Engineer: What surface of the target does the binder cover?

Analyst: Mostly a face of strands, with an aromatic cluster and acidic residues around it. The target is an (S)-ureidoglycine aminohydrolase cupin domain-containing protein from Alphaproteobacteria, and the binder is a nanobody that leans heavily on CDR3. Every structure and binding change here is computed, not measured.

Engineer: The target sequence is MTTLLQQVAPTGDVEHDKPAPDRLIAGDPDFTTWNLEERDGLYAGIWKSTPGKWRVVYDEWEYFRILSGVSILTDADGTETRLEAGDSYILRPGFEGTWEVVETTTKDYVIRL

The starting nanobody, numbered sequentially along its chain, is EVQLVESGGGLVQPGGSLRLSCAASGSAVSIHHMAWYRQAPGKGRELVAGIMRSGSTYYADSVKGRFTISRDNAKNTLYLQMNSLRPEDTAVYYCAFLDLGLLGHNFKMYWGQGTLVTVSS

Computed backbone of the complex, before any changes:
Amino acid sequence: MTTLLQQVAPTGDVEHDKPAPDRLIAGDPDFTTWNLEERDGLYAGIWKSTPGKWRVVYDEWEYFRILSGVSILTDADGTETRLEAGDSYILRPGFEGTWEVVETTTKDYVIRL
Amino acid sequence: EVQLVESGGGLVQPGGSLRLSCAASGSAVSIHHMAWYRQAPGKGRELVAGIMRSGSTYYADSVKGRFTISRDNAKNTLYLQMNSLRPEDTAVYYCAFLDLGLLGHNFKMYWGQGTLVTVSS
């Protein structure tokens, strides 16, 4: 029976991955994800990455909040946004650019297809 | 690399039916979360229906009750049964596949070439 209230925390099942090889620009980052919700095309949970840089192409909608670390998100025009603990953003379909993890970064997220 | 090939599009009268198919192939192909999107002329690509890793299905409000998504995991094939078609369903329909290993951060989505559905008298 699924609880009706669940804390968003890095607990339970964990998944490990890396950027797709054709997207990797620098480093050897390792992704760790605790995905806590999967329903109706919606995902929510916590994601972590060690340092590295890779290309991103968003076909999905995402809200995220940085919990720790330092990252830099660069858009297609070359505009850089520094991401630190407490920063929250929305990425909409059509965003293209790069995500660089400078210091191991964690975020919580809500992703909708 | 995953390849997706849609088929089954065509011209149909309002009220008619079509069944779209999407065959998935490629090294290390696994069907977990797949979806149908569509794009009408001059509009953005929109979600039509999806089937989650769990097998749970979901639909855009505009197609609920008329469209049914299903898959055959043994054949790596996704289907969309479209009934009671309307002129506003006219669009290029795309099959999409999500790489399971990228949950929680920018999905790598694989797209087919699309198949045109035209609903007109």

How does the mutant Met52Ile/Arg53Ile/Leu98Thr/Phe107Leu fare?

Analyst: In CDR2, Met52 lies against target Glu38, Arg39, Gly41 and Tyr43, and Arg53 forms salt bridges with target Glu15 and Glu38. In CDR3, Leu98 meets target Leu113, and Phe107 rests on target Tyr43, Glu60, Ile111 and Leu113. The result is a large predicted loss, with no reliable pose. Losing both charge pairing and nonpolar bulk may explain it, but no swap can be singled out.

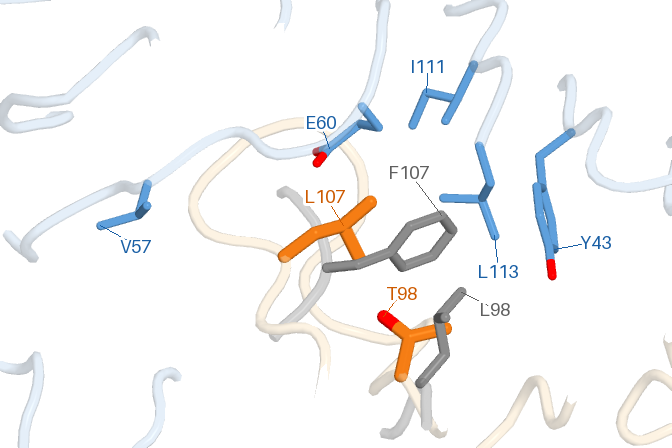
Phe107Leu and Leu98Thr near target Tyr43, Glu60 and Leu113, with old side chains gray, new ones orange and target residues blue. Each close-up shows one of several predicted models, with close polar atoms joined by dashes; the discussion ignores those that don't recur across predictions.

Engineer: What about Leu100Val?

Analyst: Leu100, in CDR3, only grazes target Glu15. The swap is predicted to stabilize the complex and gives the new running best. Valine just brushes target Tyr43, so the contacts don't explain the gain.

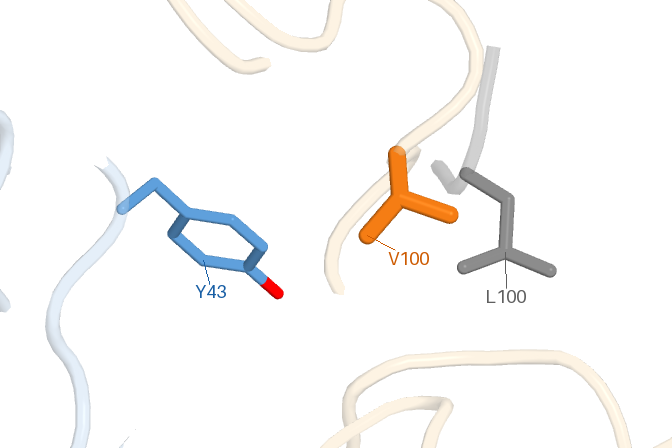
Leu100Val beside target Tyr43.

Engineer: And His105Gln?

Analyst: His105, in CDR3, sits among target Phe31, Trp47, Trp54 and Trp99, hydrogen bonding to target Trp54 and Lys107. The mutant underperforms in silico. Glutamine keeps the aromatic neighbors but trades those bonds for one to target Tyr58. A flat, polar ring probably suits this pocket better.

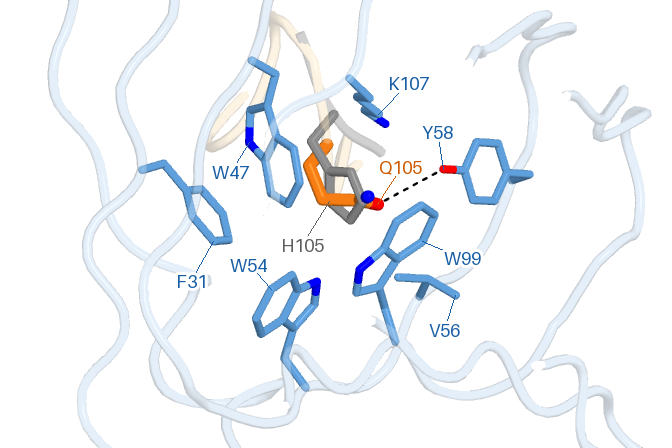
His105Gln among target Phe31, Trp47, Trp54 and Trp99.

Engineer: What does Met109Phe do?

Analyst: Met109, late in CDR3, leans on target Asp59. The swap is predicted to be harmless but no help, so the running best stays. Phenylalanine also reaches target Glu60 and Leu113, while binder Asn106 and Phe107 lose some packing, which may cancel the benefit.

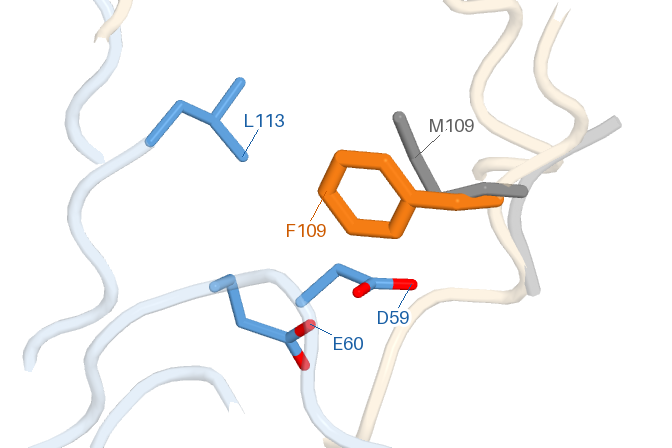
Met109Phe near target Asp59, Glu60 and Leu113.

Engineer: How about Gly104Gln?

Analyst: Gly104, in CDR3, hydrogen bonds through its backbone to target Lys107. The swap is predicted to destabilize the complex greatly. Glutamine bonds to that lysine and touches target Trp47 and Tyr109, but binder Leu102 loses contact with target Asp17 and Pro19. Accommodating a side chain seems to displace the loop.

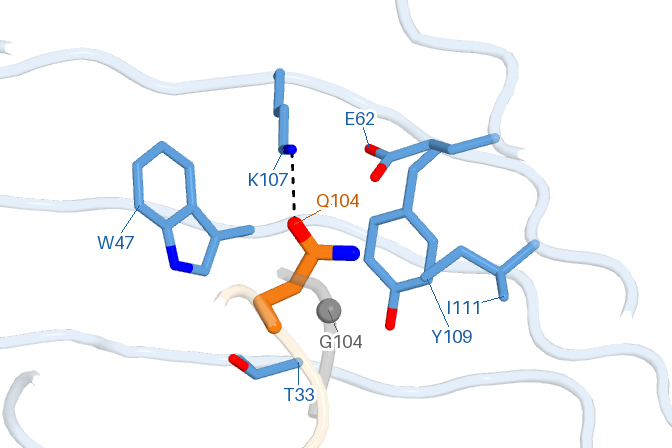
Gly104Gln near target Trp47, Lys107 and Tyr109.

Engineer: What happens with Met52Asn/Tyr58Arg/Val100Tyr/Phe107Trp?

Analyst: Met52 and Phe107 fill the patches on either side of target Tyr43, which Val100 skims. Binder Tyr58, in CDR2, covers target Asp40 and Gly41. The mutant badly underperforms in silico and has no dependable pose. Larger rings might crowd the interface, though the swaps can't be separated.

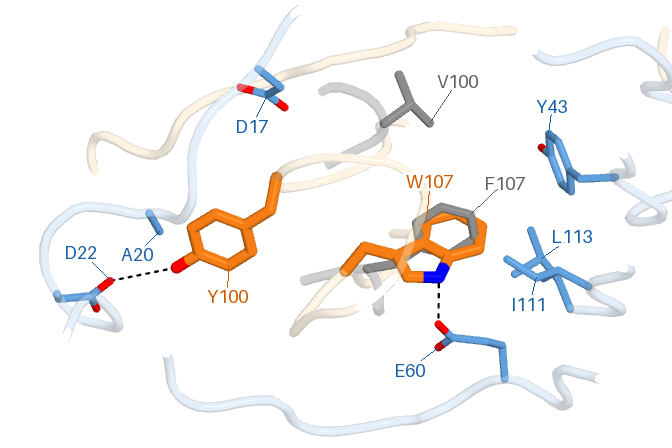
Phe107Trp and Val100Tyr with target Tyr43, Glu60, Ile111 and Leu113.

Engineer: And Gly104Phe?

Analyst: This replaces the glycine whose backbone binds target Lys107. It is a large predicted loss, and no convincing complex forms. As with glutamine, the loop may need the small size or backbone freedom of glycine.

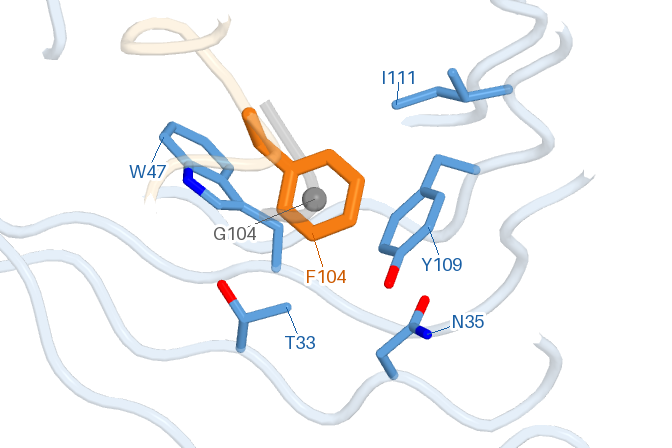
Gly104Phe near target Trp47, Tyr109 and Ile111.

Engineer: Phe107Tyr adds only a hydroxyl. What follows?

Analyst: Phe107 lies against target Tyr43, Glu60, Ile111 and Leu113, with a backbone hydrogen bond to Glu60. The swap is predicted to be very harmful. Tyrosine bonds to Glu60 but leaves Tyr43 and Ile111, and binder His105 loses its bond to target Trp54. The hydroxyl probably pulls the ring out of its nonpolar seat.

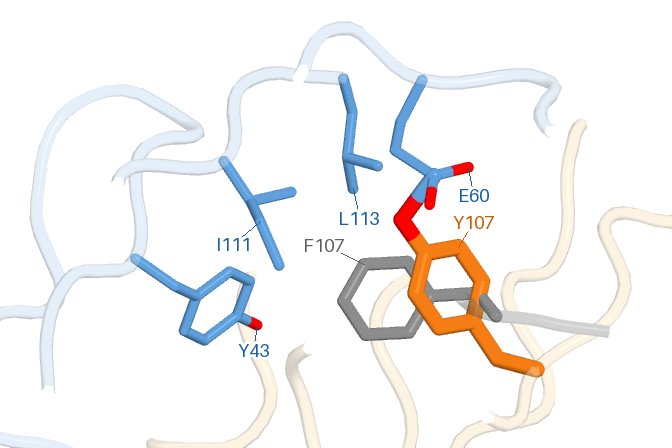
Phe107Tyr with target Tyr43, Glu60, Ile111 and Leu113.

Engineer: What about Tyr58Gln/Gly101Arg/Gly104Met/His105Glu?

Analyst: Binder Tyr58 covers target Asp40 and Gly41, Gly101 grazes target Asp17, Gly104 binds target Lys107, and His105 occupies the aromatic pocket. The predicted loss is large, with no trustworthy pose. That fits the single swaps at 104 and 105, without showing which matters here.

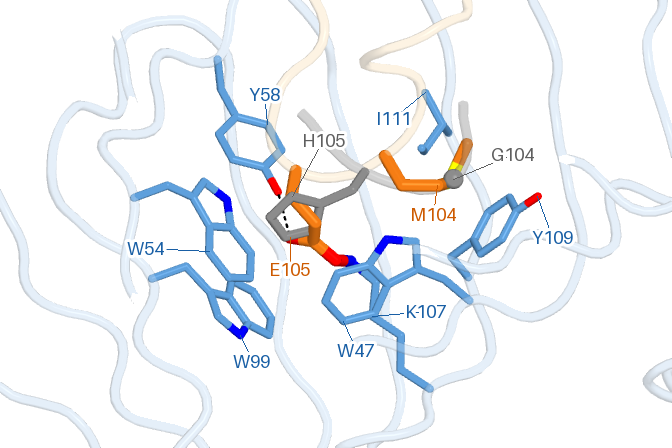
His105Glu and Gly104Met near target Trp47, Trp54, Trp99 and Lys107.

Engineer: How does Phe107His compare?

Analyst: It replaces the ring bridging target Tyr43, Glu60, Ile111 and Leu113, and is predicted to destabilize the complex severely. Histidine bonds to Glu60 and touches target Tyr58, abandoning the other three. Like tyrosine, it apparently exchanges valuable nonpolar packing for a hydrogen bond.

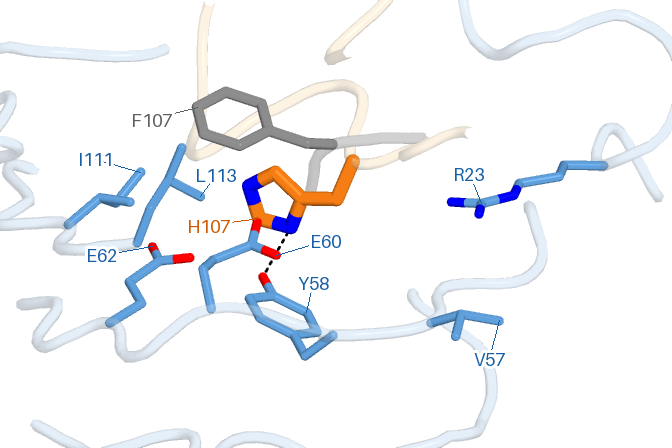
Phe107His near target Tyr58, Glu60, Ile111 and Leu113.

Engineer: And His105Ser?

Analyst: His105 both fills the aromatic pocket and bonds to target Trp54 and Lys107. This mutant underperforms in silico by a wide margin. Serine keeps only target Phe31 and Trp47 and makes neither bond. It probably leaves a cavity that glutamine, the milder loss, partly fills.

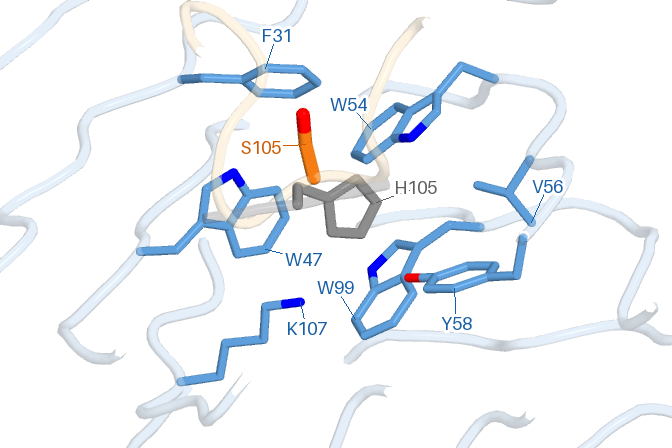
His105Ser among target Phe31, Trp47, Trp54 and Trp99.

Engineer: What does Met52His do?

Analyst: Met52 stretches along target Glu38, Arg39, Gly41 and Tyr43. The swap is predicted to be very harmful. Histidine hydrogen bonds to Glu38 and the Gly41 backbone but loses Arg39 and Tyr43, and binder Arg53 loses its salt bridge to Glu38. A rigid ring seems a poor substitute for a flexible nonpolar chain.

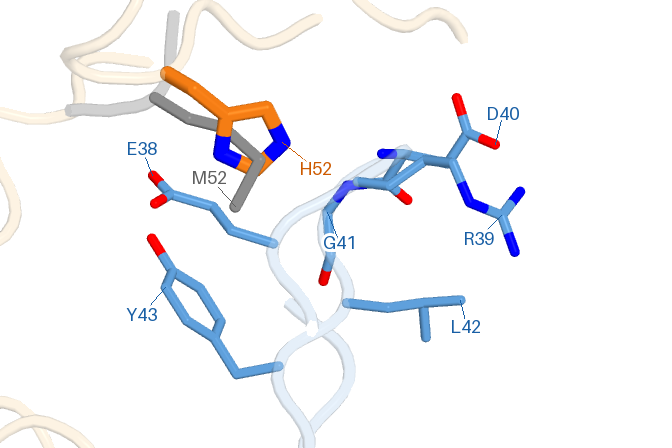
Met52His beside target Glu38, Arg39, Gly41 and Tyr43.

Engineer: What about His33Trp?

Analyst: His33, in CDR1, hydrogen bonds to target Tyr43 and touches target Leu113. The swap brings a large predicted loss and no credible pose. Tryptophan may be too bulky to preserve that bond.

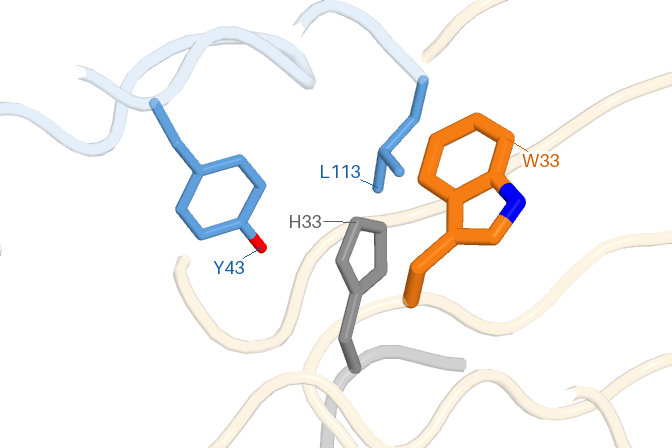
His33Trp near target Tyr43 and Leu113.

Engineer: And Ser54His/Tyr58His/Gly104Ala/Asn106Gln?

Analyst: The backbones of binder Ser54 and Gly104 bind target Glu38 and Lys107 respectively, and binder Tyr58 covers target Asp40 and Gly41. Asn106 hydrogen bonds to target Arg23, Glu60 and the Val57 backbone in the starting design. The mutant is predicted to destabilize the complex greatly, leaving the pose uncertain. Gly104 is a suspect again, but alanine isn't tested alone.

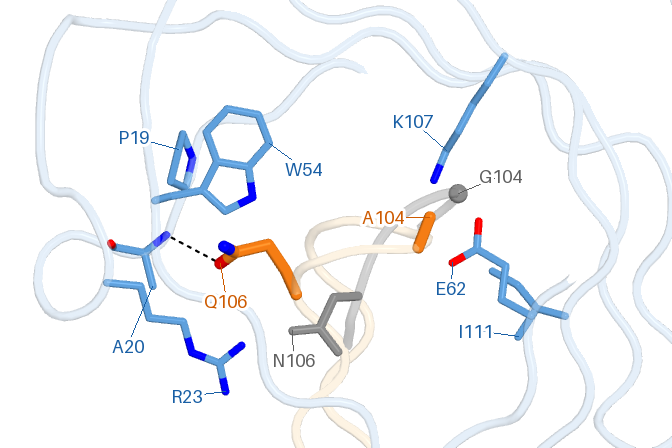
Asn106Gln and Gly104Ala near target Arg23, Trp54 and Lys107.

Engineer: How does Met52Trp fare?

Analyst: It replaces the methionine lying between target Glu38 and Tyr43. The mutant falls far short in silico, with no settled pose. Together with histidine, this suggests that rings fit poorly here.

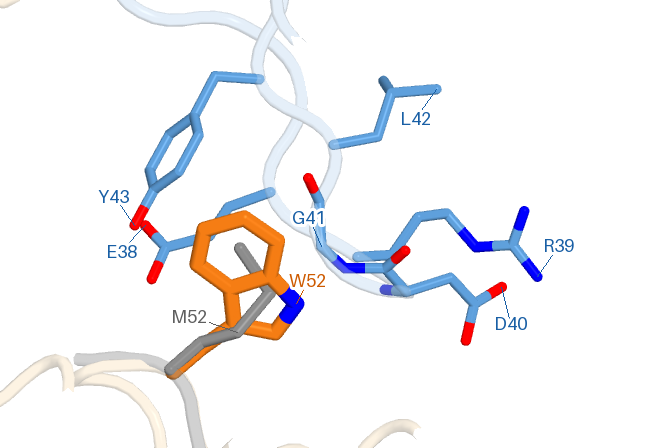
Met52Trp laid onto the earlier design's pose, beside target Glu38, Gly41 and Tyr43.

Engineer: What happens with His33Glu/Leu103Gly/Lys108Arg/Met109Phe?

Analyst: His33 bonds to target Tyr43. Leu103 touches target Asn35 and Tyr43, and its backbone binds target Thr33. Lys108 pairs with target Asp22, and Met109 leans on target Asp59. The mutant outperforms in silico and becomes the running best, with all four swaps carried forward.

Glu33 keeps the Tyr43 bond, and Arg108 keeps the salt bridge despite sitting near the like charge of target Arg23. The Gly103 backbone binds target Lys107, Phe109 adds target Glu60 and Leu113, and binder Leu102 settles against target Glu15 and Thr33. Glycine may let the loop reseat, but no swap earns individual credit, and Met109Phe alone is neutral.

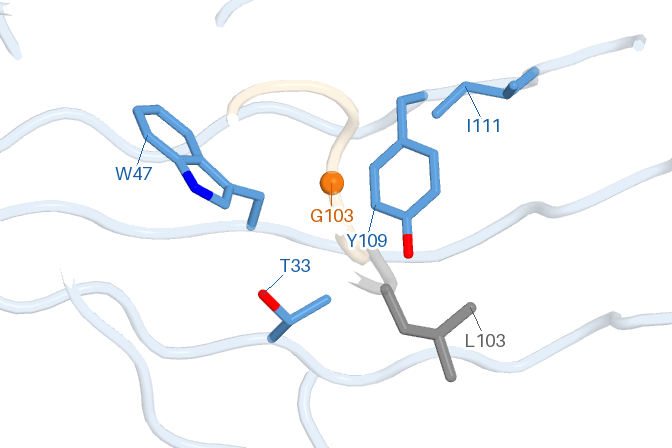
Leu103Gly, with the old binder laid onto the new pose, near target Thr33, Trp47 and Tyr109.

Engineer: And Glu33Leu/Gly103Pro/Phe107Asp/Arg108His?

Analyst: Glu33 bonds to target Tyr43, Gly103 to target Lys107 and Arg108 to target Asp22, while Phe107 fills its nonpolar patch. The predicted loss is large. Those three bonds disappear, and Asp107 faces the like charge of target Glu60. Pro103 takes over packing on target Tyr43, Ile111 and Leu113, apparently without compensating. Any of the swaps could contribute.

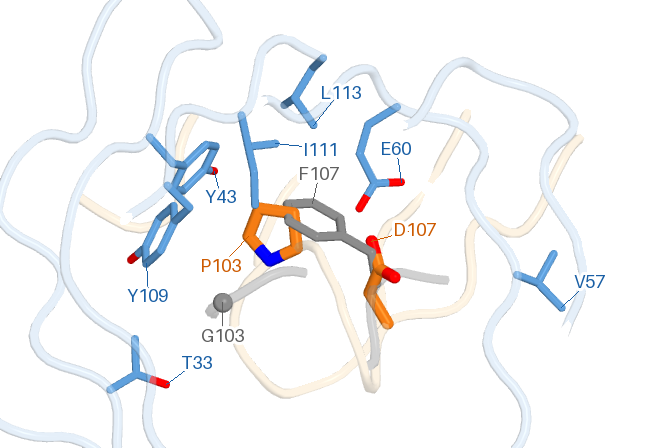
Phe107Asp and Gly103Pro near target Tyr43, Glu60, Ile111 and Leu113.

Engineer: What about Tyr58Phe?

Analyst: Binder Tyr58 rests on target Asp40 and Gly41. The swap is predicted to be helpful and joins the running best. Phenylalanine keeps both contacts, and binder Trp111, in the framework, gains a hydrogen bond to target Asp59. The hydroxyl looks dispensable, though the local contacts don't explain the improvement.

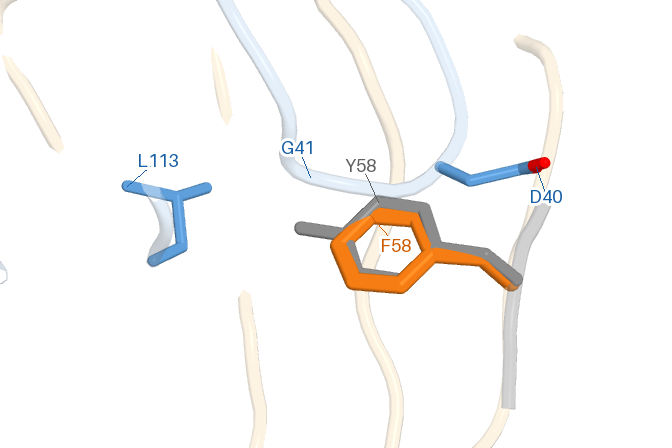
Tyr58Phe beside target Asp40 and Gly41.

Engineer: And Arg53Gln/Phe58Gln/Arg108Lys/Phe109Ile?

Analyst: Arg53 pairs with target Glu15 and Glu38, and Arg108 with target Asp22. Phe58 covers target Asp40 and Gly41, and Phe109 covers target Asp59 and Glu60. The mutant is predicted to be very harmful, with no reliable pose. Removing a positive charge and two rings plausibly costs too much, but their shares are unknown.

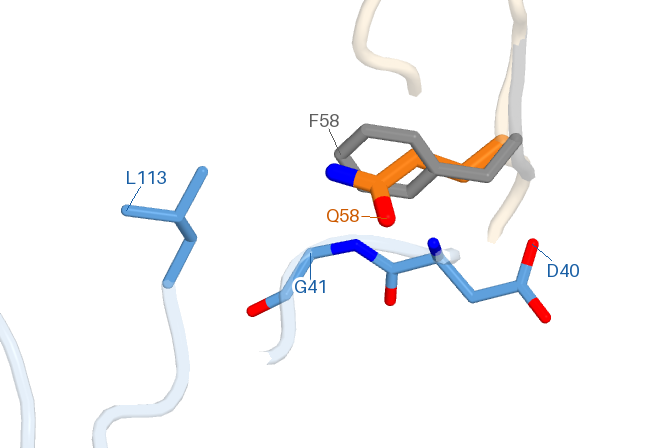
Phe58Gln laid onto the earlier design's pose, near target Asp40 and Gly41.

Engineer: Which design comes out best overall?

Analyst: The one carrying His33Glu/Tyr58Phe/Leu100Val/Leu103Gly/Lys108Arg/Met109Phe. It far outperforms the start in silico, and its interface is predicted with confidence.

Its sequence is EVQLVESGGGLVQPGGSLRLSCAASGSAVSIHEMAWYRQAPGKGRELVAGIMRSGSTFYADSVKGRFTISRDNAKNTLYLQMNSLRPEDTAVYYCAFLDVGLGGHNFRFYWGQGTLVTVSS

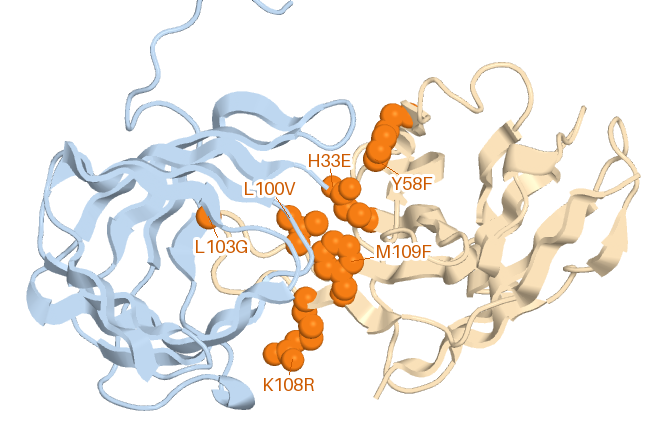
The whole final complex, with the target pale blue, the binder pale orange and side chains that differ from the start as orange spheres.

Engineer: So what does this target want from a binder?

Analyst: The predictions favor a CDR3 anchored by three residues. His105 puts a polar ring among target Phe31, Trp47, Trp54 and Trp99, Phe107 puts a nonpolar ring on target Tyr43, Ile111 and Leu113, and Gly104 probably lets the loop fit. In CDR2, they favor flexible Met52 beside target Tyr43 and phenylalanine at 58 over target Asp40 and Gly41. Valine beats leucine at 100.

Other preferences rest mainly on combined swaps: arginines at 53 and 108 facing target acids, glycine at 103, and a modestly sized hydrogen bonding partner for target Tyr43 at 33.

The predictions argue against side chains at 104, polar groups at 107, rings at 52, tryptophan at 33 and giving up the histidine at 105. A new hydrogen bond is a poor trade here when it costs existing packing.